Substitutions in a minibinder against the toxin RelE

The target is the addiction module toxin RelE from Thermodesulfobacteriota.

Target sequence: MLRIFKTKWFSRFAQREGLANDKLLEALREIEHGLIDADYRGGLLKKRIAREGSGKSGGFRTIIAYRSETRCVFMFAFVKQDKANLNKSEVVEYRTAADIYL

Starting design, a 91-residue minibinder: EEDEELEEEFEEEVERAGSPEELKERVLEYFKRIKRRAFNGRISFKTAMKLVKKLIKKRSGISPEFGKRLNALYNLMKKLGPIKDLLDENQ

Backbone model:
């Protein structure tokens, strides 16, 4: 059975930005059907979650550790204005974190 | 108590490592065990961070590259904080 977690950092971000748990569950259903924005390998993925009042290019970019039928951990998030993407070094670090969580 | 048992078990496993690569694998597995204990509530996040810091102090010298990896992982875990089940949120 799949278990779903948030890091403390993600929880604080979600509260500040008004990102409700029902949006996270919707995103998870899409992930389970293969609808993701980037696969960084090792269970690390990027998923965009719609942000109310933003256009289709707006929204939250979430960084998730996912293993089918086992675990989903919402680790980190950002918006385009604050950060464009994870750099190569960050991808390696988050992939290592995903391996530990999963 | 549980952190002591965890440490003793790890030290026994590290004695059996036959190469630097085996040692690195056992260190990373111990890191994973500490994390699992913390998110299951068997040890506090503070205790887990203390154990990880101690591990880094003892084992980062395996190689400079591995030491940097352990420190980067520690810093990221510190940044992200503990993980909680979605249904157990208390915000």
């Amino acid at each position: 059975m799949l278990r779903i977690f948030k890091t403390k950092w993600f929880s604080r971000f979600a509260q500040r930005e008004g990102l409700a748990n029902d949006k996270l569950l919707e995103a998870l259903r899409e992930i389970e059907h293969g609808l993701i924005d980037a696969d960084y390998r090792g269970g690390l993925l990027k998923k965009r979650i719609a942000r109310e009042g933003s256009g289709k290019s707006g929204g939250f970019r979430t960084i998730i550790a996912y293993r089918s039928e086992t675990r989903c951990v919402f680790m980190f998030a950002f918006v385009k204005q604050d950060k464009a993407n994870l750099n190569k070094s960050e991808v390696v670090e988050y992939r290592t974190a995903a391996d530990i969580y999963l | 108590e549980e952190d002591e048992e965890l440490e003793e078990e790890f030290e026994e496993e590290v004695e059996r490592a036959g190469s630097p690569e085996e040692l690195k694998e056992r260190v990373l597995e111990y890191f994973k065990r500490i994390k699992r204990r913390a998110f299951n509530g068997r040890i506090s996040f503070k205790t887990a961070m203390k154990l990880v810091k101690k591990l880094i102090k003892k084992r980062s010298g395996i190689s400079p590259e591995f030491g940097k990896r352990l420190n980067a992982l520690y810093n990221l875990m510190k940044k992200l904080g503990p993980i909680k089940d979605l249904l157990d949120e208390n915000q």

All structures and changes in binding described here are predicted by computation, not measured.

Round 1. The first substitution is F to V at position 31, in the binder's second helix. Benchmarked against the starting design, the variant is about equal in predicted binding. F31 rests against target I100, whereas the shorter valine makes no lasting contact, which suggests that this hydrophobic contact contributes little. The starting sequence remains the working design.

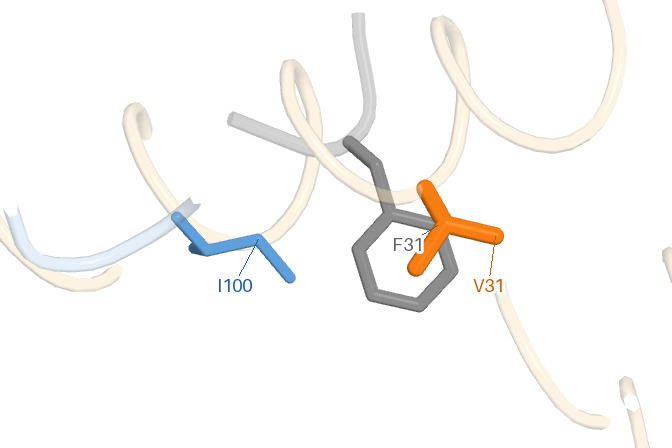
F to V at position 31 near target I100, with the old side chain in gray, the new one in orange and the target in blue. Only one of the repeated predictions is pictured each time, with dashes for its possible hydrogen bonds; the text counts only contacts that most of the models share.

Round 2. Two substitutions, F to N at position 10 and L to W at position 86, together place the variant above the working design in predicted binding. Position 10, in the first helix, has no persistent target contact with either residue. In the loop after the binder's strand, W86 keeps the leucine's backbone hydrogen bond to target I4 and its contacts with target I4, K6, N21 and L25, and also reaches target L24. The larger ring may fill this partly hydrophobic site more fully, but its effect is not separated from that of N10. Both are carried forward.

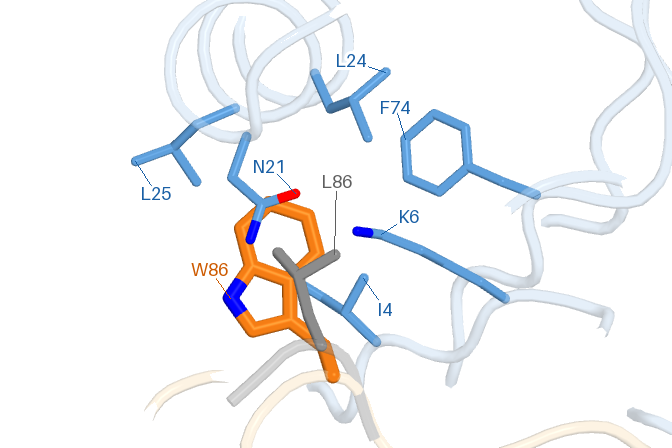
L to W at position 86, with target I4, K6, N21, L24, L25 and F74.

Round 3. The variant with L to R at position 51, in the third helix, is predicted to bind more strongly than the working design. Neither residue has a sustained contact with the target. Elsewhere, binder R36 gains a salt bridge to target D99, and binder M77 meets target Y101. The benefit appears indirect, and the contacts do not show how it arises. R51 joins the working design.

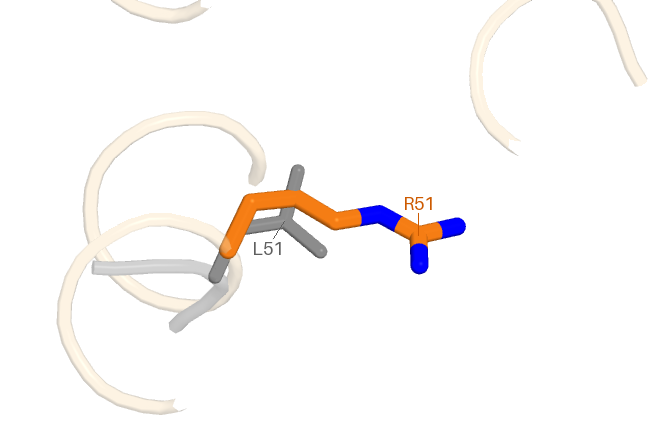
L to R at position 51, with no target residue close enough to be drawn.

Round 4. Assuming the binder acquires K to R at position 35 and K to L at position 84, the complex is predicted to be about as stable as before. In the second helix, R35 stays against target I100 and adds a hydrogen bond to target Y101. In the strand, L84 keeps the backbone bond to target K6 and gains contact with target K8. Losses elsewhere, including the hydrogen bond from binder K79 to target Y94, may offset these gains. Neither substitution is kept.

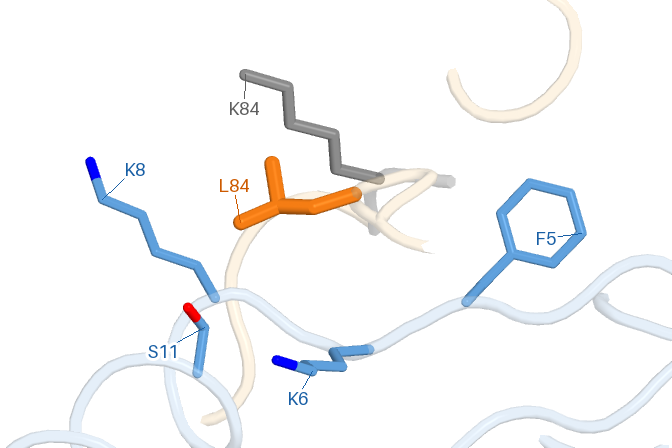
K to L at position 84, with target F5, K6, K8 and S11.

Round 5. The binder is altered by R to Y at position 36, in the second helix, and its modelled grip on the target loosens greatly. R36 forms a salt bridge with target D99, hydrogen-bonds to that residue's backbone and lies against target I100. Tyrosine only grazes I100, and binder M77 and K79 also lose interactions. The site appears to need a long, flexible, positive side chain, which a neutral ring cannot replace. R36 stays.

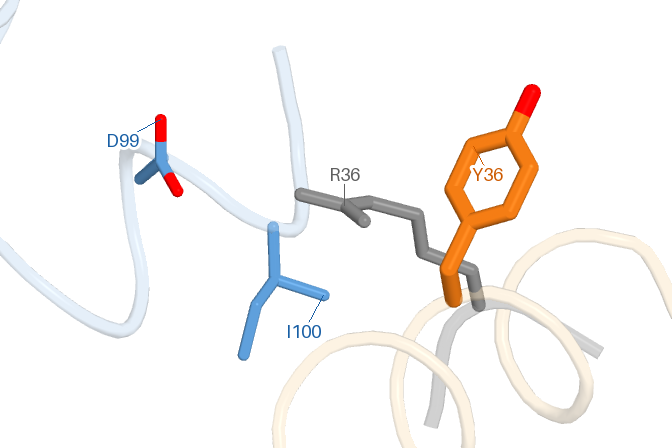
R to Y at position 36, with target D99 and I100.

Round 6. The predicted effect on binding of F to M at position 39 together with D to Y at position 85 is negative. F39, in the second helix, touches target F5, R71 and Y101, while methionine reaches only Y101. In the strand, Y85 lies against target R3 and F5 but cannot form the aspartate's salt bridge with R3. Either loss could contribute, and the pair is discarded.

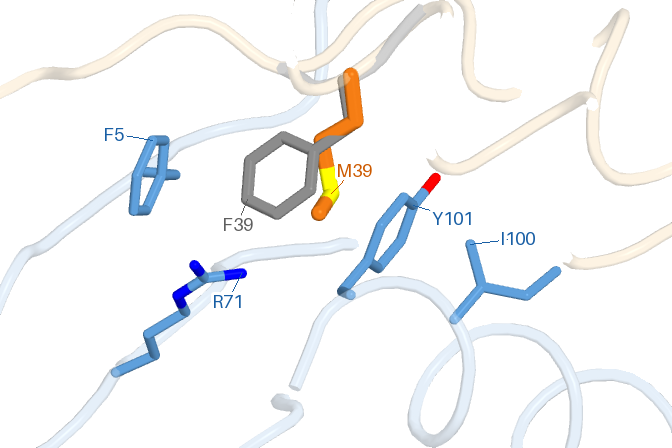
F to M at position 39, with target F5, R71, I100 and Y101.

Round 7. Compared with the working design, the variant with L to F at position 80 is far weaker in predicted binding. L80, in the fourth helix, sits among target T7, M75, F76 and Y94, and its backbone bonds to target K8 and W9. Phenylalanine retains all of this and adds target A97 and Y101, but binder R36 loses both its bonds to target D99. The bulkier ring may shift the binder's seating, at a cost that the extra contacts do not repay. L80 stays.

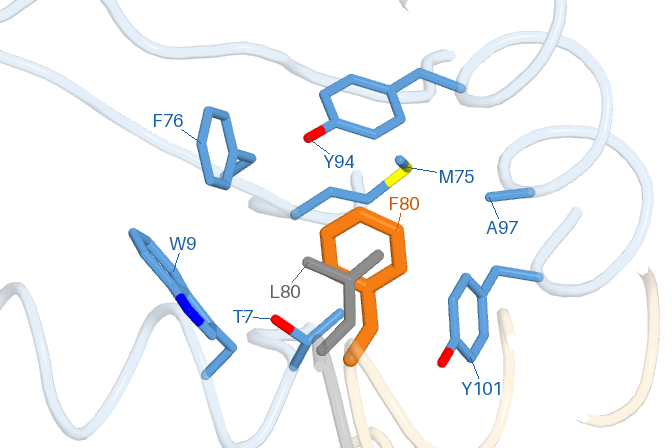
L to F at position 80, with target T7, W9, M75, F76, Y94, A97 and Y101.

Round 8. Modelling of K to L at position 35 places the variant above the working design for binding. Both side chains contact target I100, but leucine offers this hydrophobic residue an uncharged partner. Binder F31 and L73 also close in on I100, and binder L80 reaches target Y101. A more complete nonpolar cluster is a plausible explanation, consistent with the lack of gain from the arginine-containing pair in round 4. L35 is carried forward.

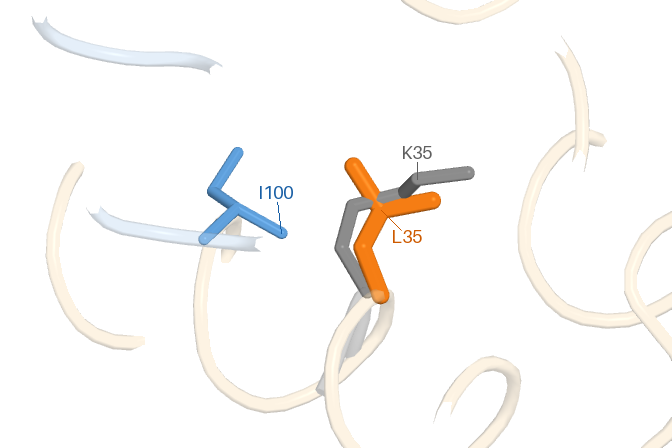
K to L at position 35, with target I100.

Round 9. The variant with D to E at position 88, in the loop after the strand, is expected to bind about as strongly as the working design. The aspartate makes no lasting target contact, and the longer glutamate merely brushes target R3, without a salt bridge. Binder L73 slips away from target I100 at no evident cost. The substitution is not adopted.

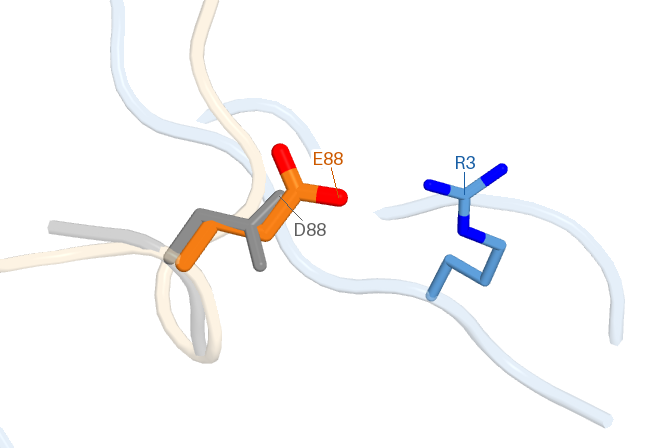
D to E at position 88, with target R3.

Round 10. With R to T at position 36 and F to W at position 39, the complex is expected to be less stable. The short, neutral T36 loses both bonds to target D99 and hardly reaches target I100. W39 trades contact with target Y101 for target F5 and R71 and a hydrogen bond to the I100 backbone. Loss of the arginine is a likely cause, given round 5, although the two effects are not separated. Both are dropped.

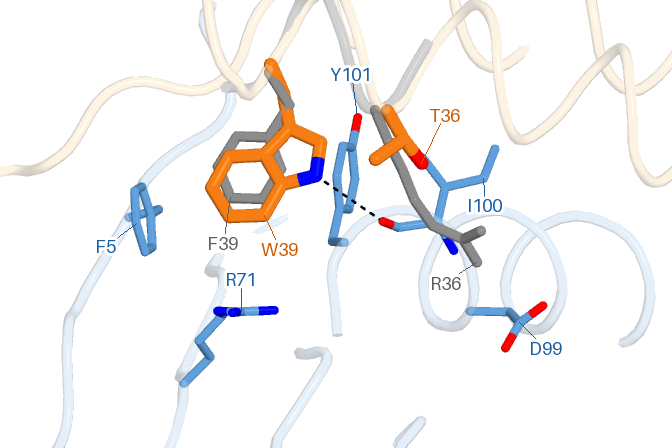
R to T at position 36 and F to W at position 39, with target F5, R71, D99, I100 and Y101.

Round 11. The binder is altered by G to A at position 67, in the fourth helix, and its predicted hold on the target stays much as it was. Alanine generally suits a helix better than glycine, but neither residue engages the target here. Only the contact between binder L73 and target I100 is lost. The working design is unchanged.

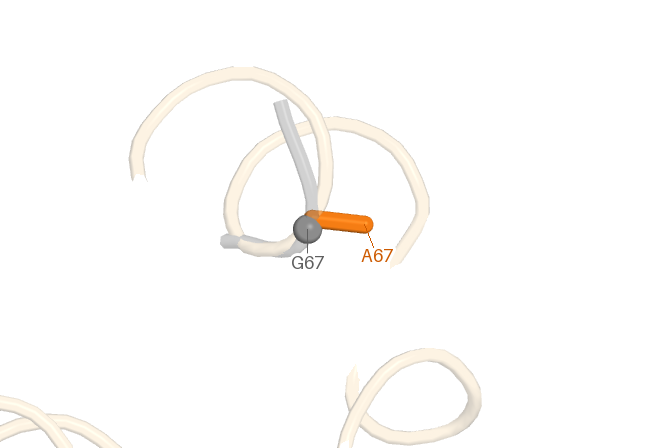
G to A at position 67, with no target residue close enough to be drawn.

Round 12. The computed effect on binding of M to F at position 77 with W to L at position 86 is roughly neutral. In the fourth helix, F77 meets the same target residues as methionine: A97, I100 and Y101. L86 gives up target L24 but keeps the backbone bond to target I4. Unless F77 compensates, the tryptophan matters less than round 2 might suggest. The working design retains M77 and W86.

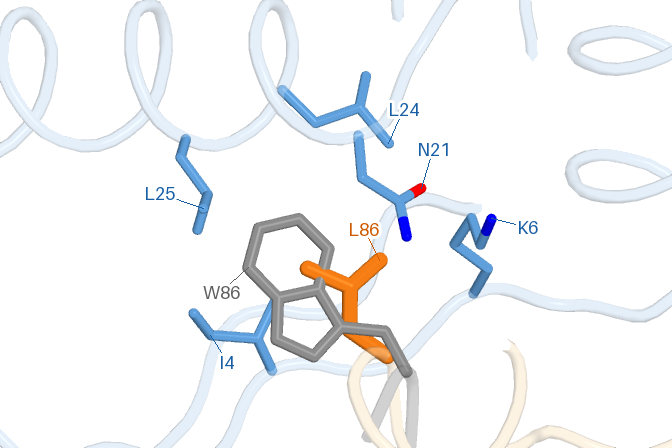
W to L at position 86, with target I4, K6, N21, L24 and L25.

Round 13. Benchmarked against the working design, the variant with K to W at position 32, in the second helix, ranks lower for predicted binding. Tryptophan still touches target D99 and I100, but exchanges the lysine's salt bridge to D99 for a hydrogen bond to its backbone. Binder R36 also loses its D99 salt bridge and moves near the like-charged target R71. The loss of both charge pairs probably outweighs the new bond. K32 stays.

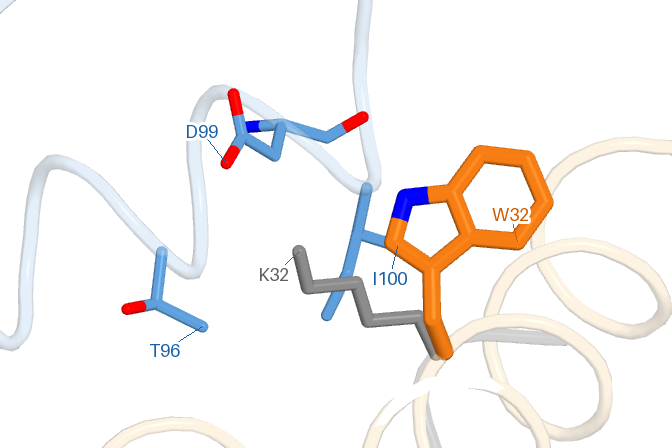
K to W at position 32, with target T96, D99 and I100.

Round 14. Evaluation of L to E at position 87 places the variant about level with the working design in predicted binding. This loop position adjoins binder W86, yet neither leucine nor glutamate holds a contact with the target, so the new charge has no partner there. Binder L73 again leaves target I100. The substitution is not kept.

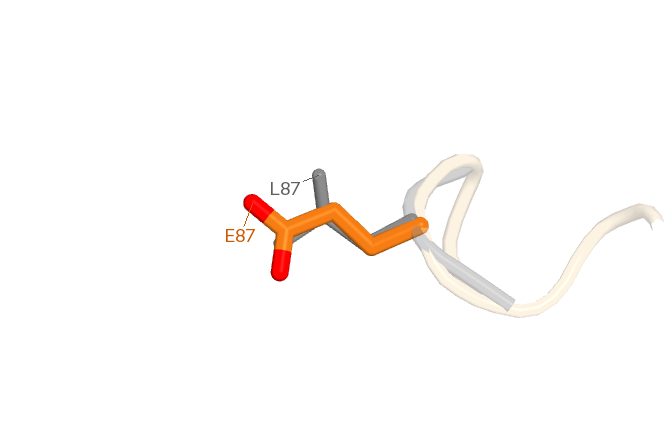
L to E at position 87, with no target residue close enough to be drawn.

Round 15. The variant with L to F at position 76 and M to E at position 77, both in the fourth helix, is predicted to bind far less strongly. The new phenylalanine leaves target E93, keeps target Y94 and extends to target T7, M75, A97 and Y101. E77 replaces the methionine's nonpolar contacts with target A97, I100 and Y101 by a hydrogen bond to Y101. Crowding by the ring, a charge in hydrophobic surroundings, or both may be responsible. Neither is adopted.

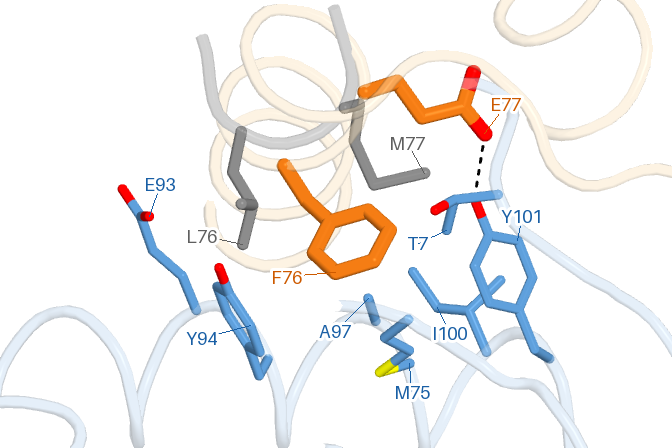
L to F at position 76 and M to E at position 77, with target T7, M75, E93, Y94, A97, I100 and Y101.

Round 16. If the binder acquires K to E at position 24, in the second helix, the modelled complex is about as stable as before. The charge reversal falls at a position with no regular target contact. The contact from binder L73 to target I100 lapses once more and appears marginal. The working design stands.

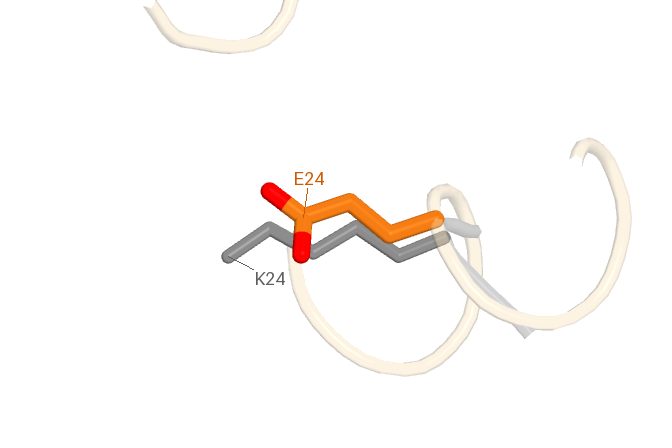
K to E at position 24, with no target residue close enough to be drawn.

Round 17. The binder is again altered by F to M at position 39 and D to Y at position 85, now with L35 present. Its predicted grip is essentially unchanged. Y85 loses the salt bridge to target R3 as in round 6, but F39 now touches only target Y101, a contact that methionine preserves. Having less to lose at position 39 may explain the different outcome. The pair is not kept.

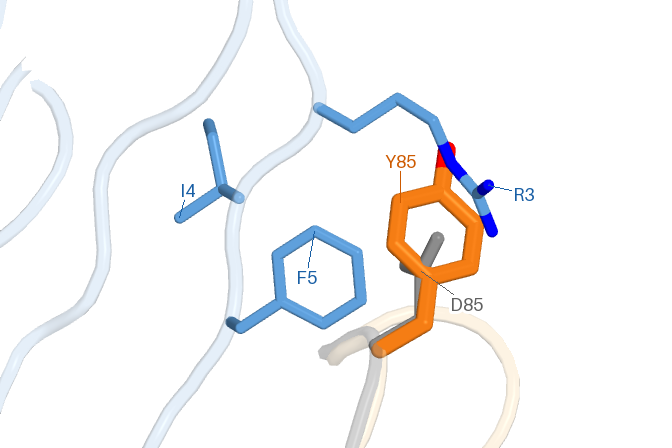
D to Y at position 85, with target R3, I4 and F5.

Round 18. The predicted effect on binding of L to Y at position 80 with E to K at position 89 is strongly negative. Y80 keeps its backbone bonds, gains contact with target W9 and hydrogen-bonds to target Y94, but leaves target M75 and Y101. Binder K79 loses its hold on target F76 and Y94. In the terminal loop, K89 forfeits the glutamate's salt bridge with target K6 and hydrogen bond to target N21. Both a ring at position 80, as in round 7, and the reversed charge may contribute. Both are discarded.

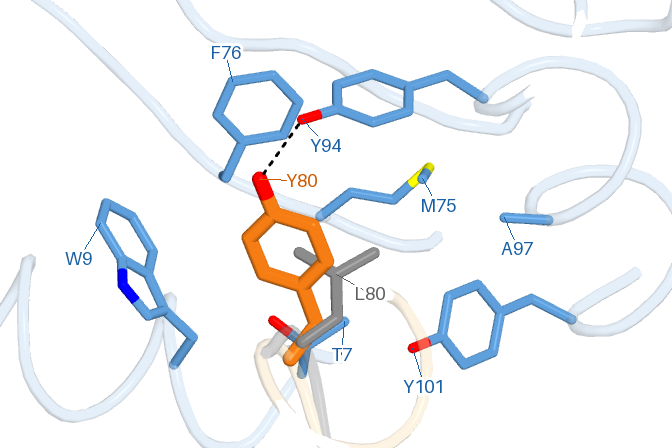
L to Y at position 80, with target T7, W9, M75, F76, Y94, A97 and Y101.

Round 19. Set against the working design, the variant with L to F at position 35 and M to Q at position 77 ranks about equally for predicted binding. F35 maintains a hydrophobic contact with target I100. Q77, like E77 in round 15, exchanges the methionine's contacts for a hydrogen bond to target Y101. Losing those contacts is therefore tolerable in this pairing, which points to the charge at position 77 or the ring at position 76 as the earlier problem. Neither substitution is kept.

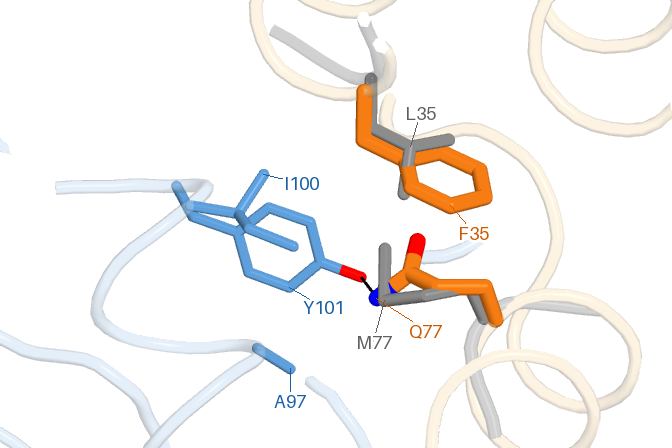
L to F at position 35 and M to Q at position 77, with target A97, I100 and Y101.

The best design overall is the one from round 8, which carries N10, L35, R51 and W86. It is predicted to bind far better than the starting design, and its interface is modelled with confidence.

Final design: EEDEELEEENEEEVERAGSPEELKERVLEYFKRILRRAFNGRISFKTAMKRVKKLIKKRSGISPEFGKRLNALYNLMKKLGPIKDWLDENQ

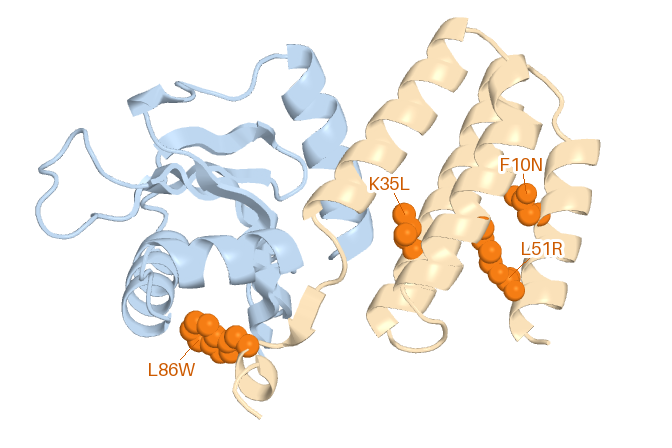
The whole final complex, with the target in pale blue, the binder in pale orange and the side chains that differ from the start as orange spheres.

Against this target, the predictions favor a binder that engages both the first strand and the C-terminal helix. At the helix, target D99 is best met by long, positive side chains at binder positions 32 and 36, and every variant that replaces either is predicted to bind less well. Beside this charge pairing, target I100 favors a nonpolar partner at position 35, with leucine giving the gain and phenylalanine tolerated in one pair.

The binder's fourth helix covers target T7, M75, F76, Y94, A97 and Y101, chiefly through L76, M77 and L80. The predictions favor leucine at position 80 and warn against aromatic rings there, even when they add contacts. Position 77 accepts phenylalanine or glutamine in the pairs tested, but phenylalanine at 76 combined with glutamate at 77 is best avoided.

Along the target's first strand, binder positions 80, 82, 84 and 86 supply backbone hydrogen bonds, I83 provides nonpolar contact, and a hydrophobic residue at 86 reaches target L25 and, as tryptophan, L24. Binder D85 and E89 complement target R3 and K6, though the former appears dispensable and the latter is not tested alone. Substitutions at positions 24, 31, 67, 87 and 88 make little predicted difference, while R51 is favored for reasons its own contacts do not explain.